The target was a DUF1922 domain-containing protein from Archaea.

Target sequence: MYVVVSCQRCNNLLLGDTRHRTRACPHCGLRMVLRGRRVLAKTESSQDAVAMIQELKKRDAEES

Starting nanobody, numbered sequentially along the chain: QVQLVESGGGLVQAGGSLRLSCAASRSMSNIAVIGWYRQAPGKQRELVADIYFNGYIDYADSVKGRFTIARDNAKNTAYLQMNSLKPEDTAVYYCNALERRRGARDLWGQGTQVTVSS

Modelled complex:
Amino acid sequence: MYVVVSCQRCNNLLLGDTRHRTRACPHCGLRMVLRGRRVLAKTESSQDAVAMIQELKKRDAEES
Amino acid sequence: QVQLVESGGGLVQAGGSLRLSCAASRSMSNIAVIGWYRQAPGKQRELVADIYFNGYIDYADSVKGRFTIARDNAKNTAYLQMNSLKPEDTAVYYCNALERRRGARDLWGQGTQVTVSS
């Protein structure tokens, strides 16, 4: 399961894989536990995961 | 800011149906996920159903096959169709949404009572 969450330190959006317990934020390096994080999008498809987070980042930039 | 307005609750006999609505005050294009939680007296609030902007849908196991969630982006509204209602579905149902931006906080409706009598 692929999920999009916000980094708890820098608030940038990141893609996580729930098969792993943790994920290092690619923007600030903070390693976070994925369980319990508020999820903004999810997909079972690895092919869709990149498009999913890119769409969220595009909308976020337009809103800021 | 986004406000959520819930409607559609009430009293219904077991086996009956209800449709909950949750209207957002702003465009659904700004909402990453919208859905319902419920809380019965003396119990913890639990997820009922979520629908994500990319079409992914989560249901609690206890409602799968009986409840259906949908969103209508043109009307800025999410719907929860509840069929084959059981007395154990009795609870206050809360609409919940998360905006599509970094650092967004959860938004909650006021809650609507659903009571299922036997």

All structures and binding effects described here came from computation rather than measurement.

The first design carried A32K in the binder's CDR1, where Ala32 rested against the target's Leu40. Predicted binding moved downward, and the mutation was dropped. The lysine reached the target's Leu40 and Leu56 but brought its charge close to Arg59, while the binder's Arg100 lost its salt bridge to target Glu55. A long cation probably fitted poorly between leucines and beside an arginine.

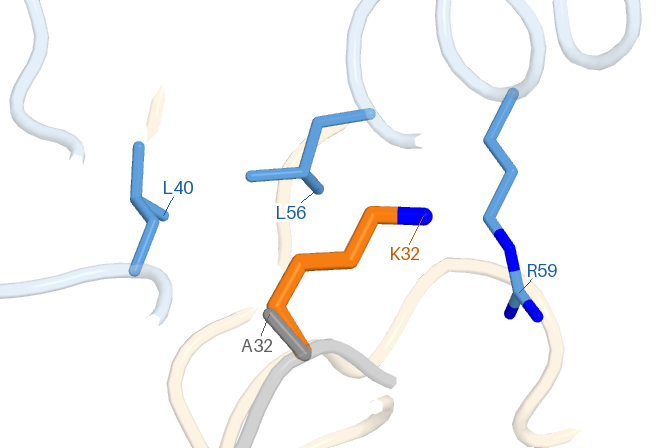
A32K beside the target's Leu40, Leu56 and Arg59, with the old side chain in gray, the new one in orange and target residues in blue. Here and below, any dashes link polar atoms that lie close in one sampled model; the text counts only contacts that most of the models share.

S29K changed a CDR1 serine that only grazed the target's Arg59. The mutation left the modelled complex about as stable as before and was not kept. Lysine made equally little contact, which suggested that this side chain contributed little to the interface.

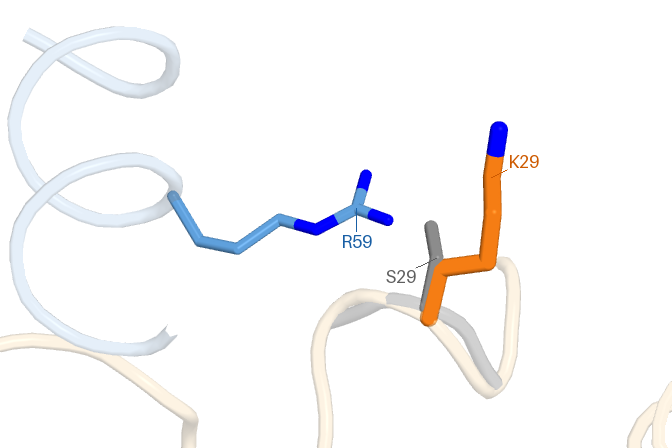
S29K with the target's Arg59.

L98K replaced a CDR3 leucine that lay against the target's Arg38 and Leu40. Under this mutation the predicted interface became weaker, so leucine stayed. Lysine touched the same two residues, but it put a positive charge where a nonpolar side chain had covered a leucine and part of an arginine, which was the likely cost.

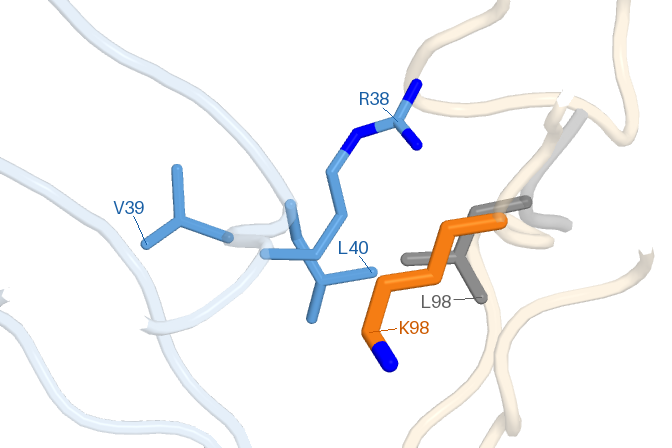
L98K with the target's Arg38, Val39 and Leu40.

Y56F removed the hydroxyl from a CDR2 tyrosine that contacted the target's Met1 and Lys42. Grafting it onto the parent sequence left the predicted grip essentially unchanged, and it was not adopted. Phenylalanine kept both contacts, so the hydroxyl seemed dispensable. The binder's Asn54 lost contact with target Met52 at no evident cost.

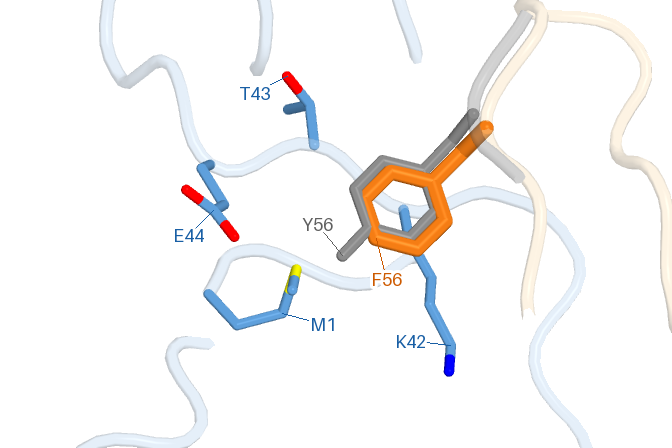
Y56F with the target's Met1, Lys42, Thr43 and Glu44.

Y52H altered the CDR2 tyrosine that lay along the target's Val39, Leu40, Ala41 and Lys42. The prediction read as a loss in affinity, and tyrosine was retained. Histidine reached only Ala41 and Lys42, although the binder's Val33 picked up a contact with target Leu40. The smaller, more polar ring apparently covered too little of this largely hydrophobic stretch.

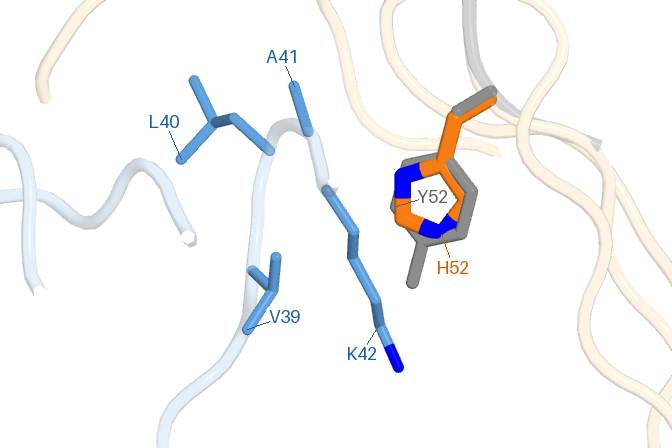
Y52H with the target's Val39, Leu40, Ala41 and Lys42.

D106Y replaced the CDR3 aspartate that formed a salt bridge with the target's Arg38. Edited this way, the binder was predicted to bind less strongly, and the design was set aside. Tyrosine still leaned on Arg38 but could not pair with its charge. A new salt bridge from binder Arg101 to target Glu63 apparently did not make up the difference.

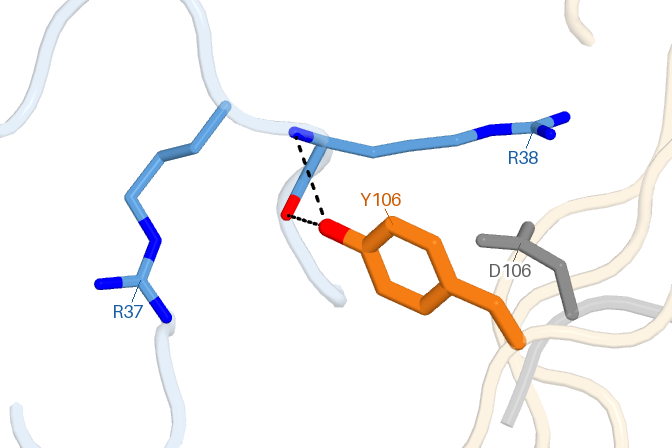
D106Y with the target's Arg37 and Arg38.

R101K swapped one cation for another in CDR3, where Arg101 only brushed the target's Leu40 and Asp60. Predicted binding shifted in neither direction, and the parent sequence stood. Lysine was just as loosely engaged, as expected of a conservative change at a position making little contact.

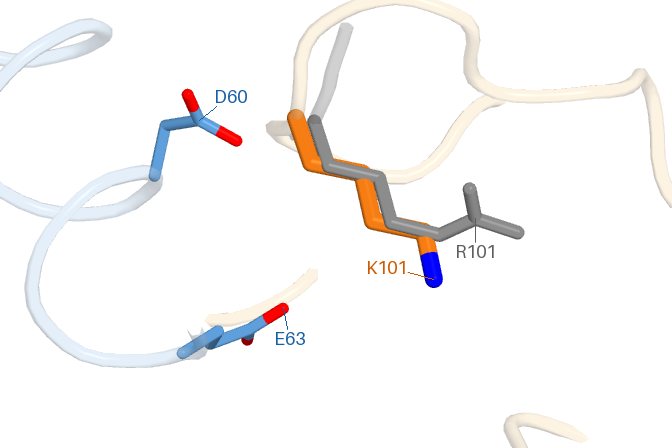
R101K with the target's Asp60 and Glu63.

N30D, Y52W and A97L were made together, one in each CDR. The binder's Asn30 had been marginally in touch with target Arg59 and Glu63, and its Ala97 with target Arg38, while its Tyr52 covered the target from Val39 to Lys42. The combination was predicted to destabilize the complex greatly and was discarded. No reliable binding geometry emerged, so there were no new contacts to interpret. Tryptophan may have been too bulky for the tyrosine's site, but no single mutation could be blamed.

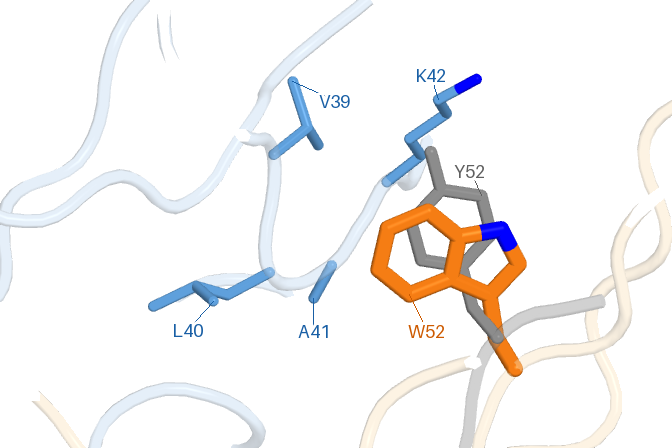
Y52W with the target's Val39, Leu40, Ala41 and Lys42.

R100Y changed a CDR3 arginine that lay against a target helix. It formed a salt bridge and a hydrogen bond with Glu55 and touched Leu56 and Arg59, whose positive charge was close to its own. Under R100Y the predicted interface became much stronger, and this design became the parent sequence. Tyrosine occupied a different site, against the target's Ser6, Leu13, Leu40 and Asp60, and hydrogen-bonded to the backbone of Asn11. The binder's Ser29 and Asn30 also gained hydrogen bonds to target Arg59, while its Arg102 lost the one to target Asn12. Seating a ring between two leucines and removing the charge repulsion probably outweighed the lost salt bridge.

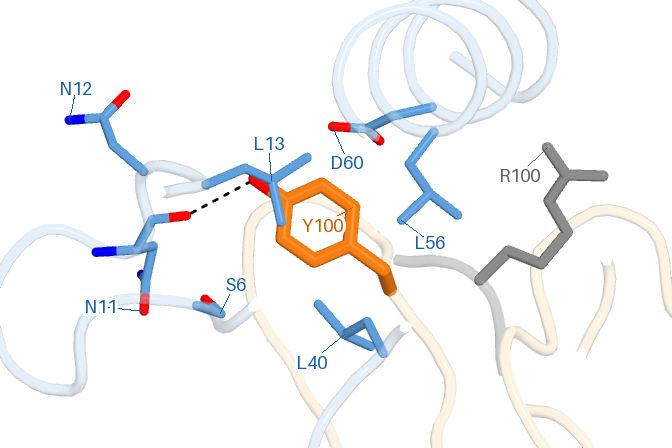
R100Y with the target's Ser6, Asn11, Leu13, Leu40, Leu56 and Asp60.

The next design combined M28V, F53L and R102H. In the binder, Met28 of CDR1 had no lasting target contact, Phe53 of CDR2 lay on target Met52, Glu55 and Leu56, and Arg102 of CDR3 made backbone hydrogen bonds to target Asn11 and Asp60. Grafting the three onto the parent sequence improved its predicted grip, and all were carried forward. Val28 stayed out of the interface, Leu53 settled on target Met52 and Arg59, and His102 kept both backbone bonds, which needed no particular side chain. The binder's Val33 gained contact with target Leu40, and CDR1 rearranged its hydrogen bonds to the helix. Leucine may have fitted that helix better, but its effect was not isolated.

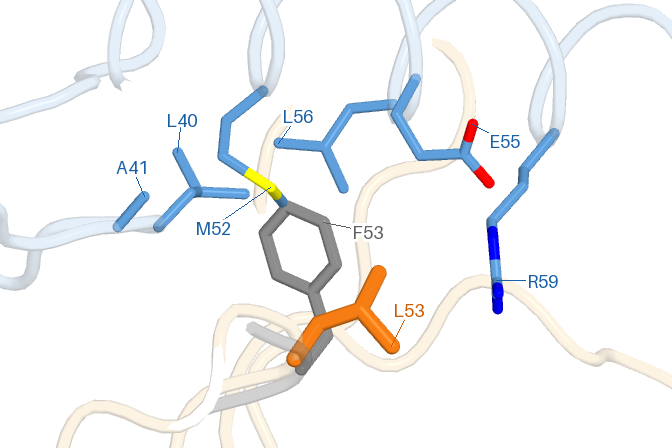
F53L with the target's Met52, Glu55, Leu56 and Arg59.

E99I replaced a CDR3 glutamate that had no persistent contact with the target. The computed result pointed to a gain in affinity, and the mutation joined the parent sequence. Isoleucine itself barely reached the target's Leu40. In CDR1, however, Arg26 gained a salt bridge to target Glu63 and Ser29 gained backbone hydrogen bonds to target Arg59 and Glu63, while Asn30 lost its bond to target Leu56. The benefit was probably indirect, perhaps through the shape of the loops.

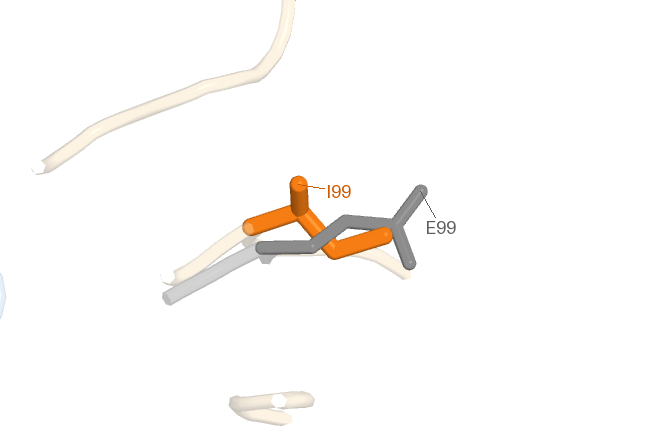
E99I, with no target residue close enough to be drawn.

R101A shortened the binder's Arg101, which by now formed a salt bridge with the target's Asp60 and hydrogen bonds to the backbone of Asp60 and Glu63. The edited binder was predicted to bind about as strongly, and arginine was kept. Alanine gave up those interactions and hardly reached Asp60. They may have been worth little because water competes well for such polar groups.

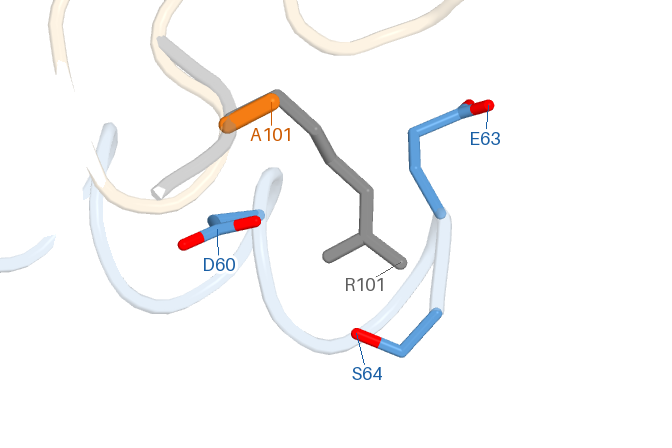
R101A with the target's Asp60, Glu63 and Ser64.

S29R changed the CDR1 serine, which now bonded to the target's Arg59 and Glu63 through its backbone and to Glu63 through its hydroxyl. Predicted binding went neither up nor down, so serine remained. Arginine preserved the backbone bonds and lost only the side-chain one. As with lysine earlier, the side chain's identity seemed to matter little.

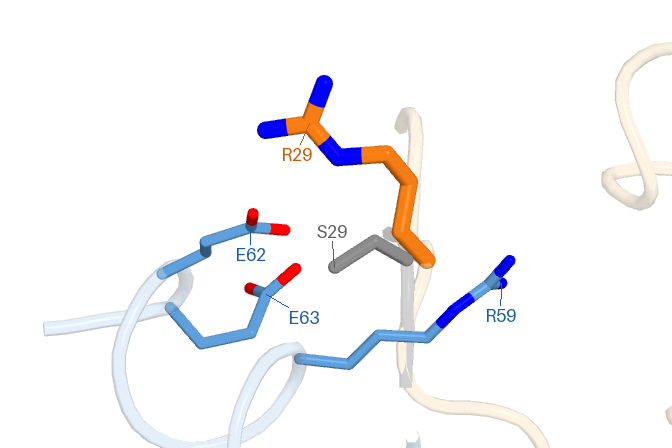
S29R with the target's Arg59, Glu62 and Glu63.

N30R replaced the CDR1 asparagine that sat against the target's Arg59 and Glu63. It destabilized the modelled complex and was dropped. Arginine formed a salt bridge with Glu63 but lost contact with Arg59, and the binder's Arg101 let go of target Asp60. Since R101A had cost little, that last change was an unlikely explanation alone. A long cation may simply have suited the space beside target Arg59 less well.

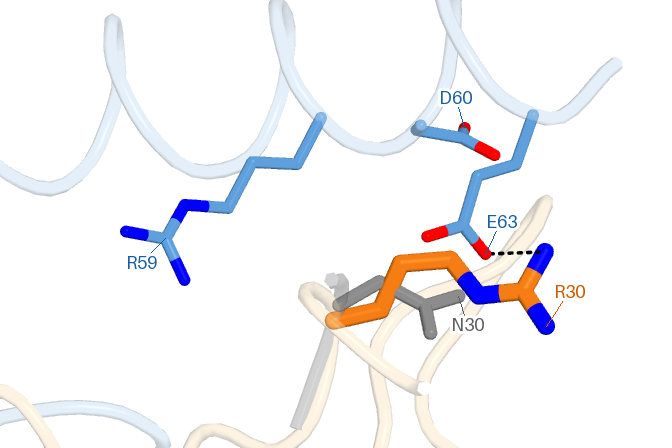
N30R with the target's Arg59, Asp60 and Glu63.

N30K, L98Y and Y100G were introduced together. The binder's Asn30 had touched target Arg59 and Glu63, its Leu98 had touched target Arg38 and Leu40, and its Tyr100 had filled the site around target Leu13 and Leu40. Under these mutations the predicted interface became much weaker, and none was kept. Lys30 paired with target Glu55 and Tyr98 added contact with target Val39, but Gly100 scarcely touched the two leucines, and the binder's Ser29 lost its backbone bonds to the target. Emptying the tyrosine's site was a plausible main cause, consistent with R100Y, though it was not tested alone.

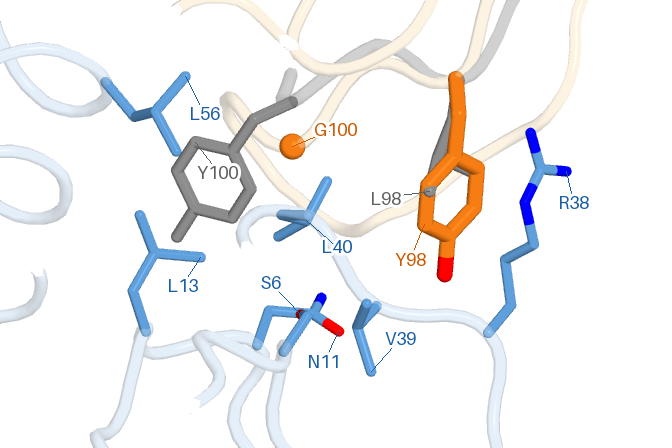
Y100G and L98Y with the target's Ser6, Asn11, Leu13, Arg38, Val39 and Leu40.

Y52F, L53R and Y56L all fell in CDR2. There, Tyr52 covered target Val39 to Lys42, Leu53 touched target Met52 and Arg59, and Tyr56 touched target Met1 and Lys42. Adding them to the parent sequence loosened its predicted grip, and they were discarded. Phe52 kept all of the tyrosine's contacts, whereas Arg53 lost the leucine's packing and placed its charge near target Arg59. Leu56 of the binder no longer reached target Met1. Either of these last two changes could have contributed.

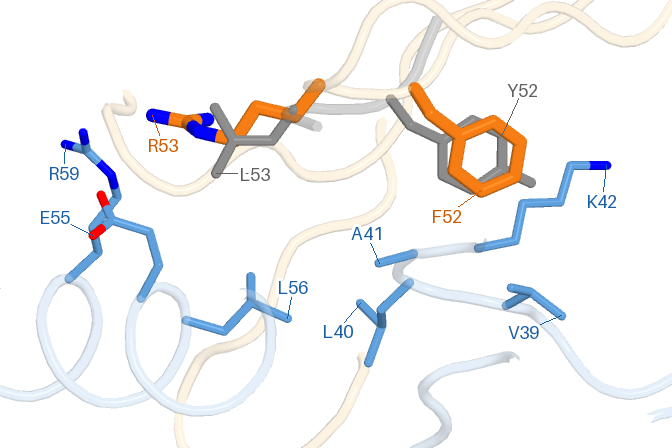
Y52F and L53R with the target's Val39 to Lys42, Glu55, Leu56 and Arg59.

D58Q neutralized the CDR2 aspartate that formed a salt bridge with the target's Lys42. The prediction suggested no real difference in affinity, and aspartate stayed. Glutamine lay against Lys42 and hydrogen-bonded to it, so a neutral polar partner appeared sufficient for this lysine.

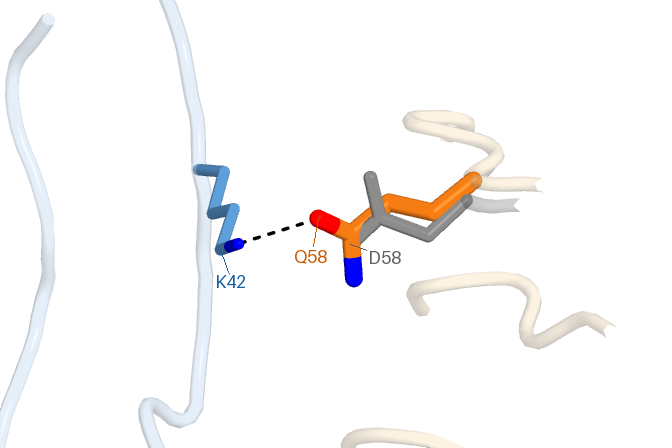
D58Q with the target's Lys42.

N30S, Y52L and A104Y changed all three CDRs. The binder's Asn30 had contacted target Arg59 and Glu63, its Tyr52 target Val39 to Lys42, and its Ala104 target Leu40. The resulting binder was predicted to bind less strongly, and the parent sequence was retained. Ser30 hydrogen-bonded to target Glu63, while Tyr104 spread over target Val5, Ser6, Arg38 and Leu40 and bonded to the target backbone. Leu52, like histidine before it, lost target Val39 and Leu40, and the binder's Ala32 also left Leu40. The added contacts did not yield a gain, though the three effects could not be separated.

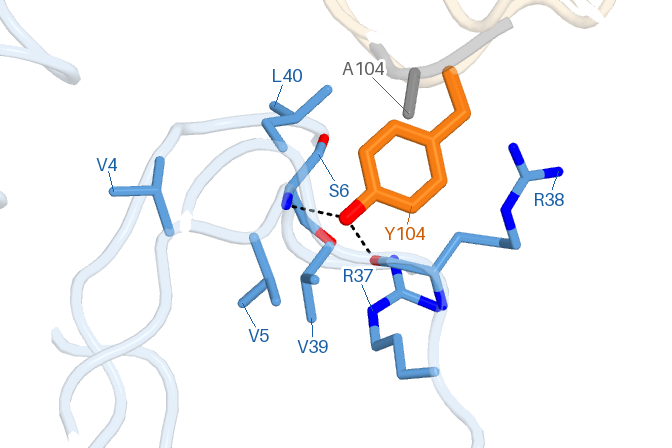
A104Y with the target's Val5, Ser6, Arg38 and Leu40.

The best design overall was the one reached with E99I, carrying M28V, F53L, E99I, R100Y and R102H. It was predicted to bind far better than the starting nanobody, with a confidently modelled interface.

Final sequence: QVQLVESGGGLVQAGGSLRLSCAASRSVSNIAVIGWYRQAPGKQRELVADIYLNGYIDYADSVKGRFTIARDNAKNTAYLQMNSLKPEDTAVYYCNALIYRHGARDLWGQGTQVTVSS

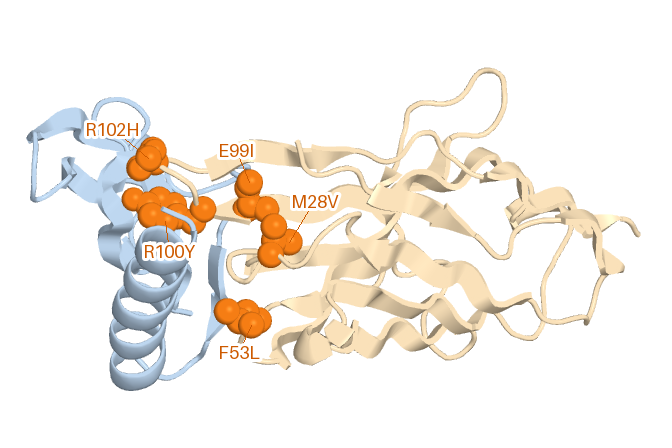
The final complex, with the target in pale blue, the binder in pale orange and side chains that differ from the start as orange spheres.

The predictions favored a binder that covered the target's hydrophobic surface around Leu40. On the binder, this meant tyrosine at 100 reaching target Leu13 and the backbone of Asn11, a nonpolar leucine at 98, a small residue at 32, and tyrosine at 52 along target Val39 to Lys42, where phenylalanine at least preserved the contacts. Isoleucine was preferred to glutamate at 99, and leucine at 53 was part of a favorable combination.

Around that core, the predictions favored binder Asp106 paired with target Arg38. An aromatic ring at binder position 56 and either aspartate or glutamine at 58 served target Lys42, while binder positions 29 and 101 tolerated the side chains tried. The changes to avoid were cations at binder positions 30, 32 and probably 53, all near target Arg59, a lysine at 98 beside target Arg38, and smaller side chains that left the sites of Tyr52 or Tyr100 uncovered.